# Nanobody variants against a fungal A/B barrel protein

The target was a stress-response A/B barrel domain-containing protein from Sordariomycetes.

Target sequence: MPIFHAVLFKLKSGVSEAQLAELRAAGEGMLGAIPGLQSFHMGPPVPSTAHRAQGFNMAIMTIIDTEENLLAYAGHPAHLKVHNLRLPLCDETVVYDLEI

Starting nanobody sequence: ELQLVESGGGLVQAGGSLTVSCAASGSTIINADQGWSRQAPGKERELVAEILIGGRTIYADTVKGRFTISRDNAKNTLYLQMNSLKPEDTAMYYCAAEDLQPGTGIAKVYWGQGTQVTVSG

Modelled complex:
Amino acid sequence: MPIFHAVLFKLKSGVSEAQLAELRAAGEGMLGAIPGLQSFHMGPPVPSTAHRAQGFNMAIMTIIDTEENLLAYAGHPAHLKVHNLRLPLCDETVVYDLEI
Amino acid sequence: ELQLVESGGGLVQAGGSLTVSCAASGSTIINADQGWSRQAPGKERELVAEILIGGRTIYADTVKGRFTISRDNAKNTLYLQMNSLKPEDTAMYYCAAEDLQPGTGIAKVYWGQGTQVTVSG
């Protein structure tokens, strides 16, 4: 069963477009490198409904084909690069994983 | 406010060993993924090791077999044991925590100030 892996985060004030571009590029680089990773998406909440996001202003959303590959994804070098770039940029995170 | 304070850095000869520590103060880490990252001059910060809430450990390929991450929950302290050190390991070492807040499911992200490790050859 594929897993929709959603990570929402609150960006620190002062995070630059260049920092976000670097993070997005690293995330896109995971596609084709990490076994079972089917999609990568990064972006802010849609403006018309952003008031419902409780201050979360950026998300990374992935689809991974199995729970086993989701666990392996966490330790993969390409994901470690993404994690390393994201962690200094955010004050808070929430993770939600669901089967699709 | 929770603060993370690293210590134990210093100068060490290539092939030597060093342990760095990260103590939490001002509050207790409740339930966290915790890790060590490093930044060498002119290079990007890179994750070195992480220990997840359930105890699973993750290592960068460049340190596997040489570095060991551990934590002592009673002392509220995270450790990185570094063996077989190389000049390439020279960096500022930072600890971080994504500490899961009770009742919300939100993790707060904390970073320490860093401790310098210098490996001379």

The site on the target combined a helical surface, from Leu71 to Pro88, with a strand running from Asp91 to Tyr96 and the loop residues Phe56 and Cys90. Numbering is sequential along each chain and follows no antibody scheme. All structures were models, and every effect on binding was computed from them rather than measured. Each candidate was compared with the parent, the best design up to that point.

## 1. Tyr59→Arg

Tyr59, in the binder's CDR2, only grazed the target's Leu80. Its mutation to arginine was computed to be neutral, and the parent stayed. Arg59 was just as peripheral, which probably explained the indifference.

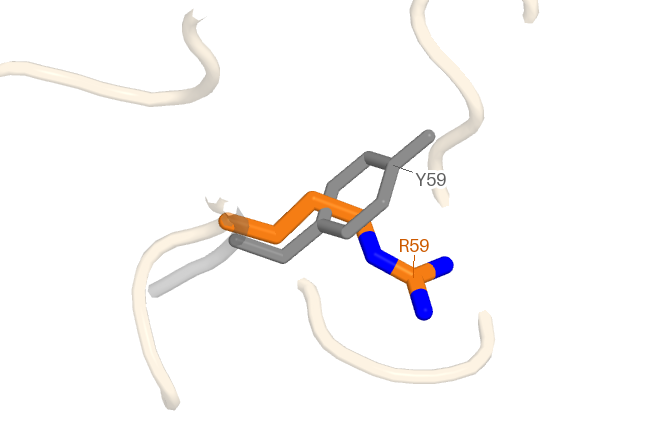
Tyr59→Arg, with the old side chain gray and the new one orange; target residues, blue in the close-ups, were too distant to draw here. Throughout, dashed lines are the polar contacts of just the one model drawn; the text follows the consensus of the predictions, so the two can differ.

## 2. Arg56→Ser

Arg56 in CDR2 lay against the target's Leu71 and hydrogen-bonded to its backbone. The serine candidate was predicted to bind worse and was dropped. It could not be placed reliably, but serine was plausibly too short to reach that helix.

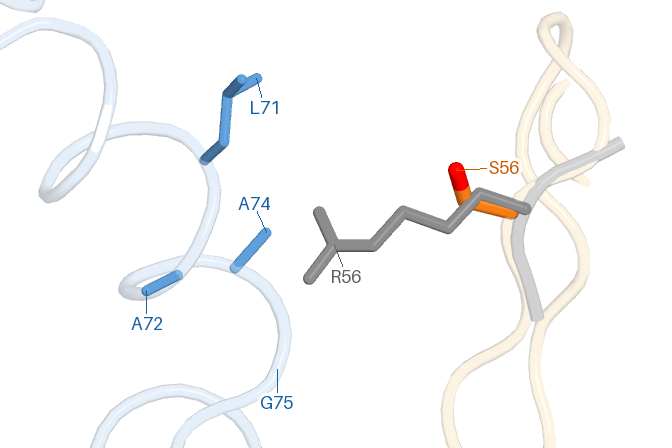
Arg56→Ser beside target residues Leu71, Ala72, Ala74 and Gly75.

## 3. Lys108→Tyr

Lys108 in CDR3 made marginal contact with the target's Asp91 and Glu92. Tyrosine was computed to be strongly unfavorable, so lysine stayed. No dependable pose emerged. A positive charge beside two acidic residues may have mattered more than the light contact suggested, or the ring may have fitted poorly.

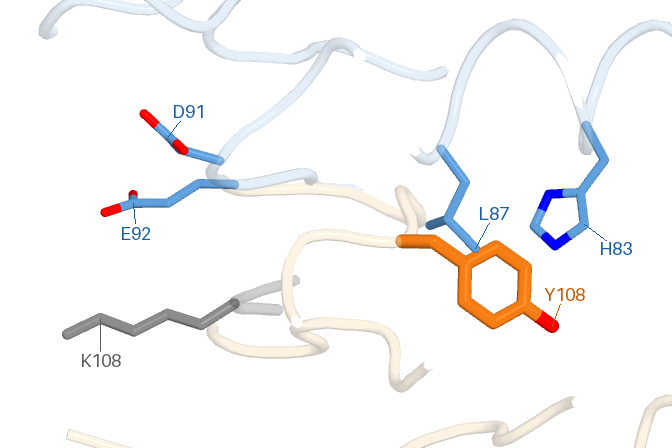
Lys108→Tyr laid onto the parent's pose, with target residues His83, Leu87, Asp91 and Glu92.

## 4. Glu98→Tyr

Glu98 in CDR3 formed a salt bridge with the target's Arg86, hydrogen-bonded to Thr93 and rested against Leu87. With tyrosine, the nanobody was predicted to bind far worse, and the mutation was discarded. The resulting geometry was uncertain, but a bulky neutral ring probably could not replace a carboxylate that engaged both helix and strand.

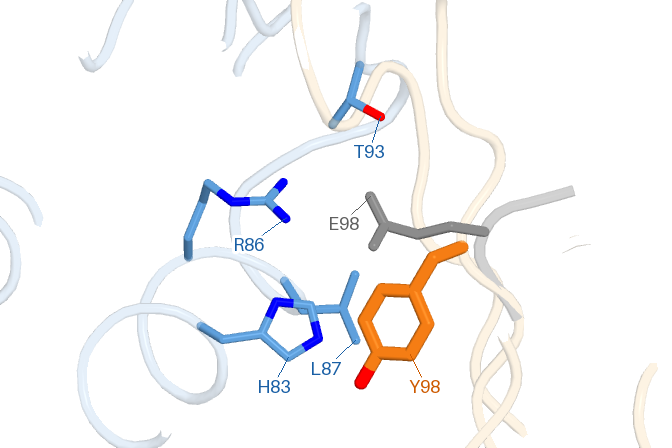
Glu98→Tyr laid onto the parent's pose, with target residues His83, Arg86, Leu87 and Thr93.

## 5. Tyr59→His

Histidine replaced the binder's Tyr59, at the fringe of the target's Leu80. Predicted binding was about the same, leaving the parent unchanged. The smaller ring also just brushed Leu80, consistent with a position that contributed little.

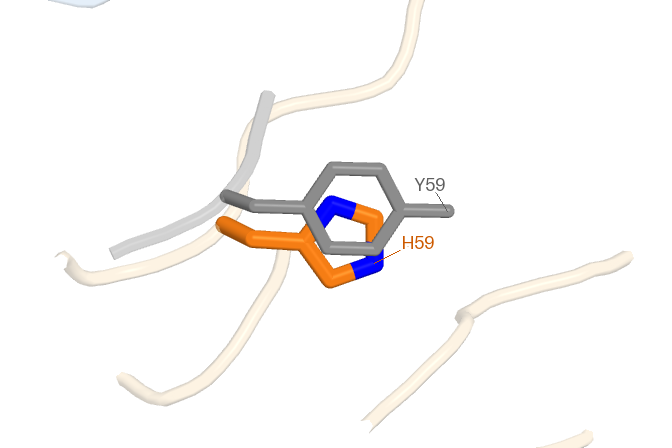
Tyr59→His, with no target residue near enough to draw.

## 6. Gly105→Ile

Gly105 in CDR3 scarcely reached Thr93 and Val94 on the target's strand. Isoleucine was computed to be strongly favorable, and this candidate became the parent. Ile105 packed against Val94. The gain likely came from covering a hydrophobic surface that glycine, lacking a side chain, had left open; a less flexible loop may also have helped.

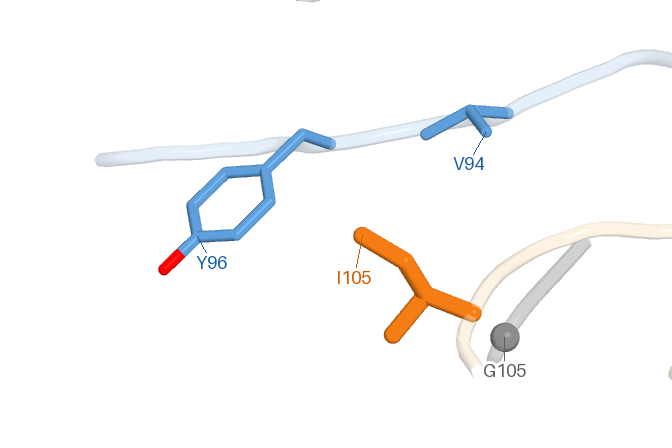
Gly105→Ile with target residues Val94 and Tyr96.

## 7. Ala96→Phe

Ala96, at the base of CDR3, had only slight contact with the target's Leu87. The phenylalanine candidate was predicted to bind better and became the parent, retaining Ile105. Phe96 packed against Leu87, and the binder's framework Leu47 gained packing against the target's Asn84. The ring probably filled space beside the leucine that a methyl group could not.

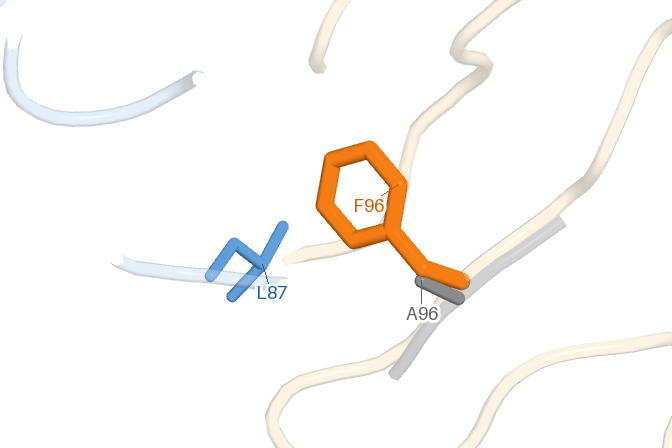
Ala96→Phe with the target's Leu87.

## 8. Glu50→Arg

Glu50 in CDR2 hydrogen-bonded to the target's His83. Reversing its charge was computed to be strongly unfavorable, and the parent was retained. The model offered no trustworthy arrangement. A long, positive side chain may have been hard to accommodate next to the histidine.

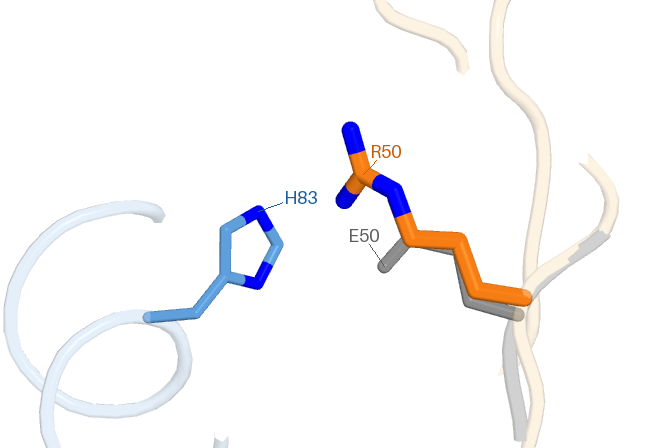
Glu50→Arg with the target's His83.

## 9. Arg56→Gln

In this parent, the binder's Arg56 still hydrogen-bonded to the backbone of the target's Leu71. Glutamine left predicted binding essentially unchanged and was not adopted. Gln56 only skimmed Leu71 and Gly75, while the binder's Val109 and Trp111 lost packing against the target's Leu87 and Pro88, respectively. The hydrogen bond therefore seemed dispensable. Side-chain length might explain why glutamine fared differently from serine, although their parents also differed.

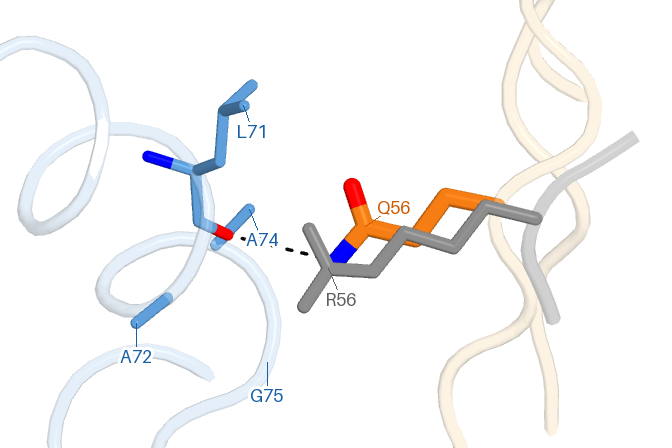
Arg56→Gln beside target residues Leu71, Ala72, Ala74 and Gly75.

## 10. Glu50→Leu

Leucine replaced the binder's Glu50, the hydrogen-bond partner of the target's His83. This candidate was predicted to bind better, and Leu50 joined Phe96 and Ile105 in the parent. Leu50 itself hardly touched His83, but the binder's Leu47 now packed against it. Shedding a partly buried charge may have outweighed the lost bond, which would also fit the poor prediction for arginine.

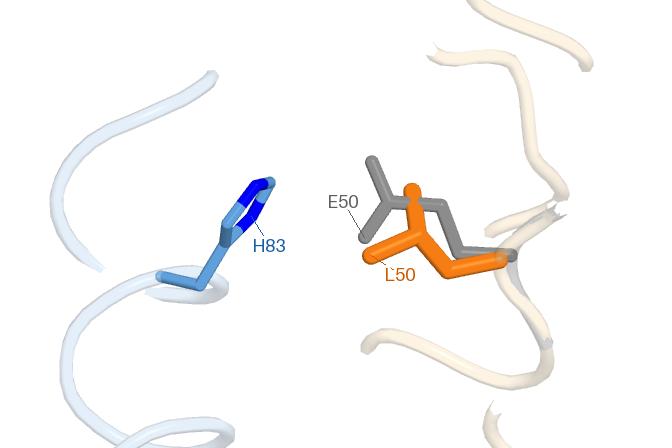
Glu50→Leu with the target's His83.

## 11. Val109→Asn

Val109 in CDR3 nestled against the target's Leu87, Cys90 and Asp91, with a backbone-to-backbone hydrogen bond to Asp91. Asparagine was computed to be strongly unfavorable and was rejected. Asn109 kept the Asp91 contacts and added a hydrogen bond to the Cys90 backbone, but no longer packed against Leu87 or Cys90. The binder's Glu98 also lost its bond to the target's Thr93. A new polar contact apparently could not repay the loss of a hydrophobic side chain here.

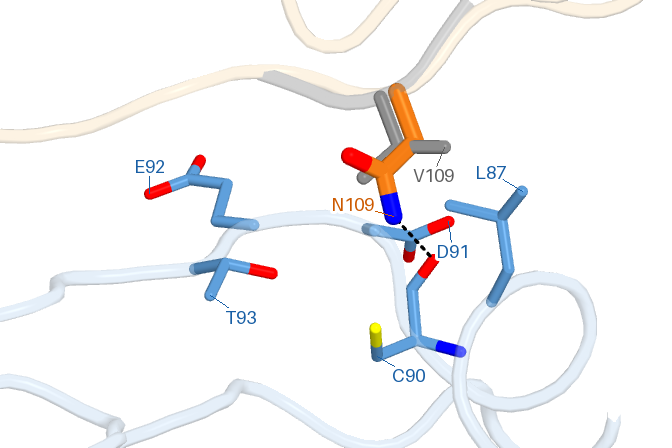
Val109→Asn with the target's Leu87 and Cys90 through Thr93.

## 12. Ile106→Ser

Ile106 in CDR3 lay against the target's Phe56, Glu92 and Val94. Serine was computed to be about neutral, so isoleucine remained. Ser106 gave up Phe56 and Val94 but stayed against Glu92 and hydrogen-bonded to it. Elsewhere, the binder's Glu98 lost its bond to Thr93, and its Val109 lost packing against Leu87. The new bond may have offset these losses on a patch of mixed polarity.

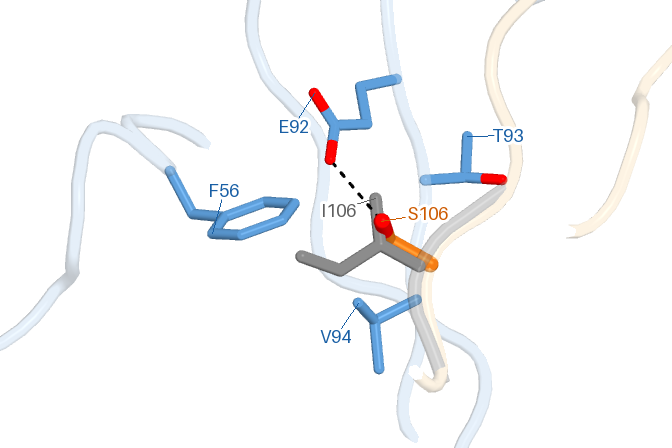
Ile106→Ser with target residues Phe56, Glu92, Thr93 and Val94.

## 13. Val109→Ile

This mutation added one carbon to the binder's Val109, which contacted the target's Leu87, Cys90 and Asp91. The candidate was predicted to bind about as well as the parent, which stayed. Ile109 preserved that packing and the backbone bond to Asp91, suggesting that valine already supplied enough hydrophobic surface.

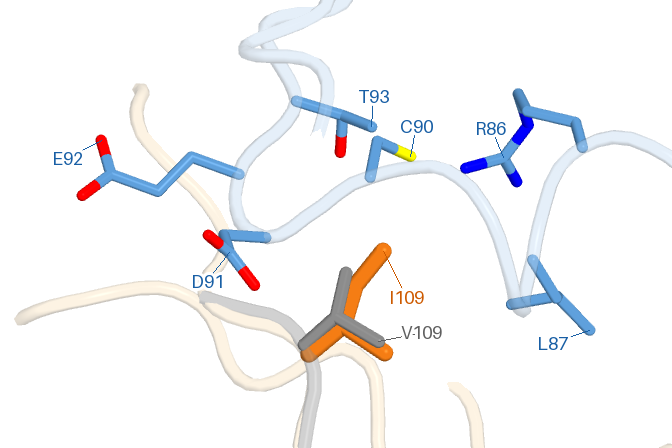
Val109→Ile with the target's Arg86, Leu87 and Cys90 through Thr93.

## 14. Ala107→Val

Ala107 in CDR3 shared a main-chain hydrogen bond with the target's Thr93. Valine was computed to be unfavorable and was not kept. That bond survived, but the binder's Glu98 lost its own bond to Thr93, and Ile106 came away from the target's Phe56 and Val94. The branched side chain may have crowded the loop against the strand. Similar losses had been tolerated with Ser106, however, so the contacts alone did not explain the result.

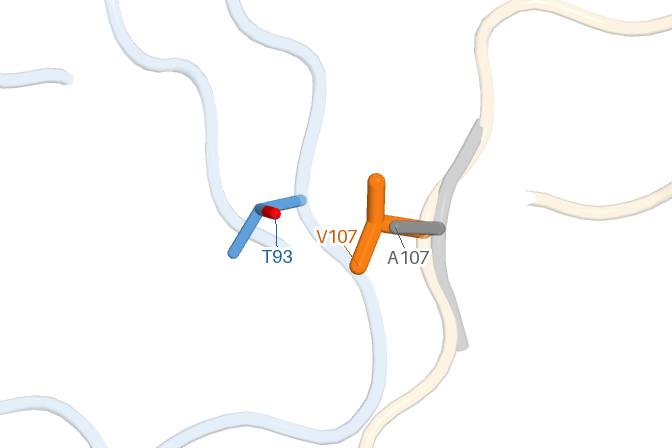
Ala107→Val with the target's Thr93.

## 15. Val109→Met

A longer, flexible side chain replaced the binder's Val109 beside the target's Leu87, Cys90 and Asp91. Predicted binding was comparable, and valine was retained. Met109 kept the Leu87 and Asp91 contacts, including the backbone bond, but no longer packed against Cys90. The binder's Leu47 gained contact with Leu87. Taken with isoleucine and asparagine, this suggested that hydrophobic character mattered more than exact shape.

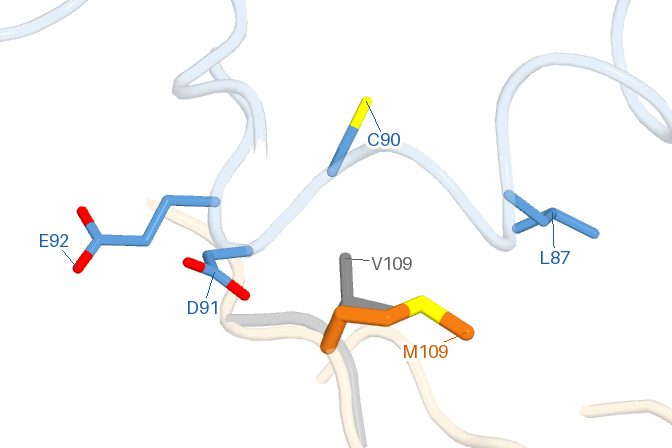
Val109→Met with target residues Leu87, Cys90, Asp91 and Glu92.

## 16. Tyr59→Lys

The binder's Tyr59, still in glancing contact with the target's Leu80, was changed to lysine. The mutation was computed to make little difference and was not carried forward. Lys59 remained at the margin, as arginine and histidine had, probably too far out for its chemistry to count.

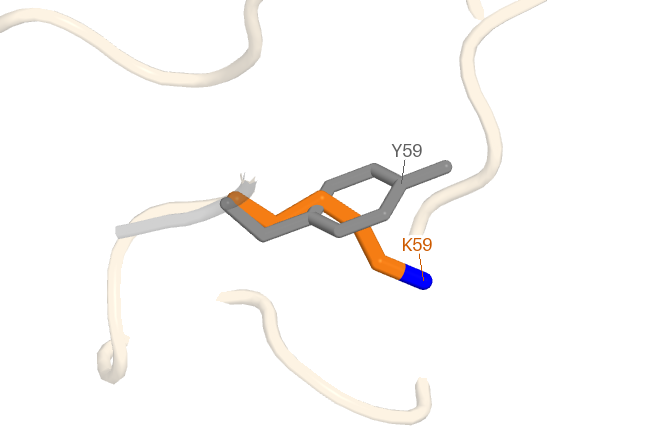
Tyr59→Lys, with no target residue near enough to draw.

## The best design and what the predictions favored

Candidate 10, carrying Glu50→Leu, Ala96→Phe and Gly105→Ile, was the best overall. It was predicted to bind far better than the start, and its interface was modelled with confidence.

Final nanobody sequence: ELQLVESGGGLVQAGGSLTVSCAASGSTIINADQGWSRQAPGKERELVALILIGGRTIYADTVKGRFTISRDNAKNTLYLQMNSLKPEDTAMYYCFAEDLQPGTIIAKVYWGQGTQVTVSG

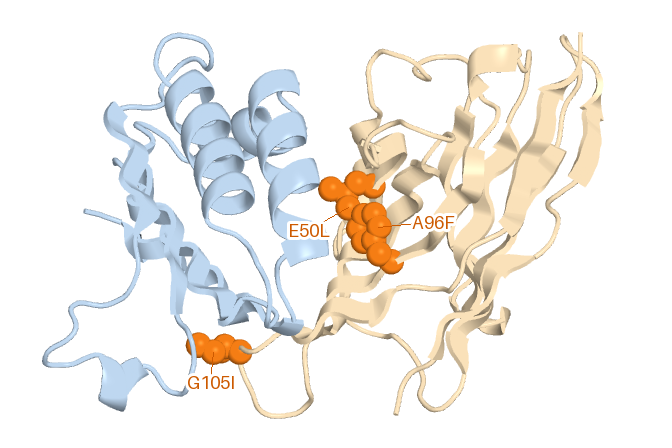
The final complex, with the target pale blue, the binder pale orange and the side chains that differ from the start as orange spheres.

Along the target's strand, the predictions favored a CDR3 that paired with the Thr93 and Asp91 backbone through binder positions 107 and 109. A small alanine suited 107, a hydrophobic valine, isoleucine or methionine suited 109, and isoleucine at 105 covered the target's Val94. They also favored keeping the binder's Glu98 opposite Arg86 and its Lys108 beside the acidic Glu92.

On the target's helices, they favored nonpolar company: the binder's Phe96 against Leu87, and its Leu50 and Leu47 near His83. Binder position 56 accepted arginine or glutamine, 106 accepted isoleucine or serine, and 59 tolerated everything tried. The choices to avoid, by these predictions, were arginine at 50, serine at 56, tyrosine in place of the charges at 98 or 108, valine at 107 and a polar asparagine at 109.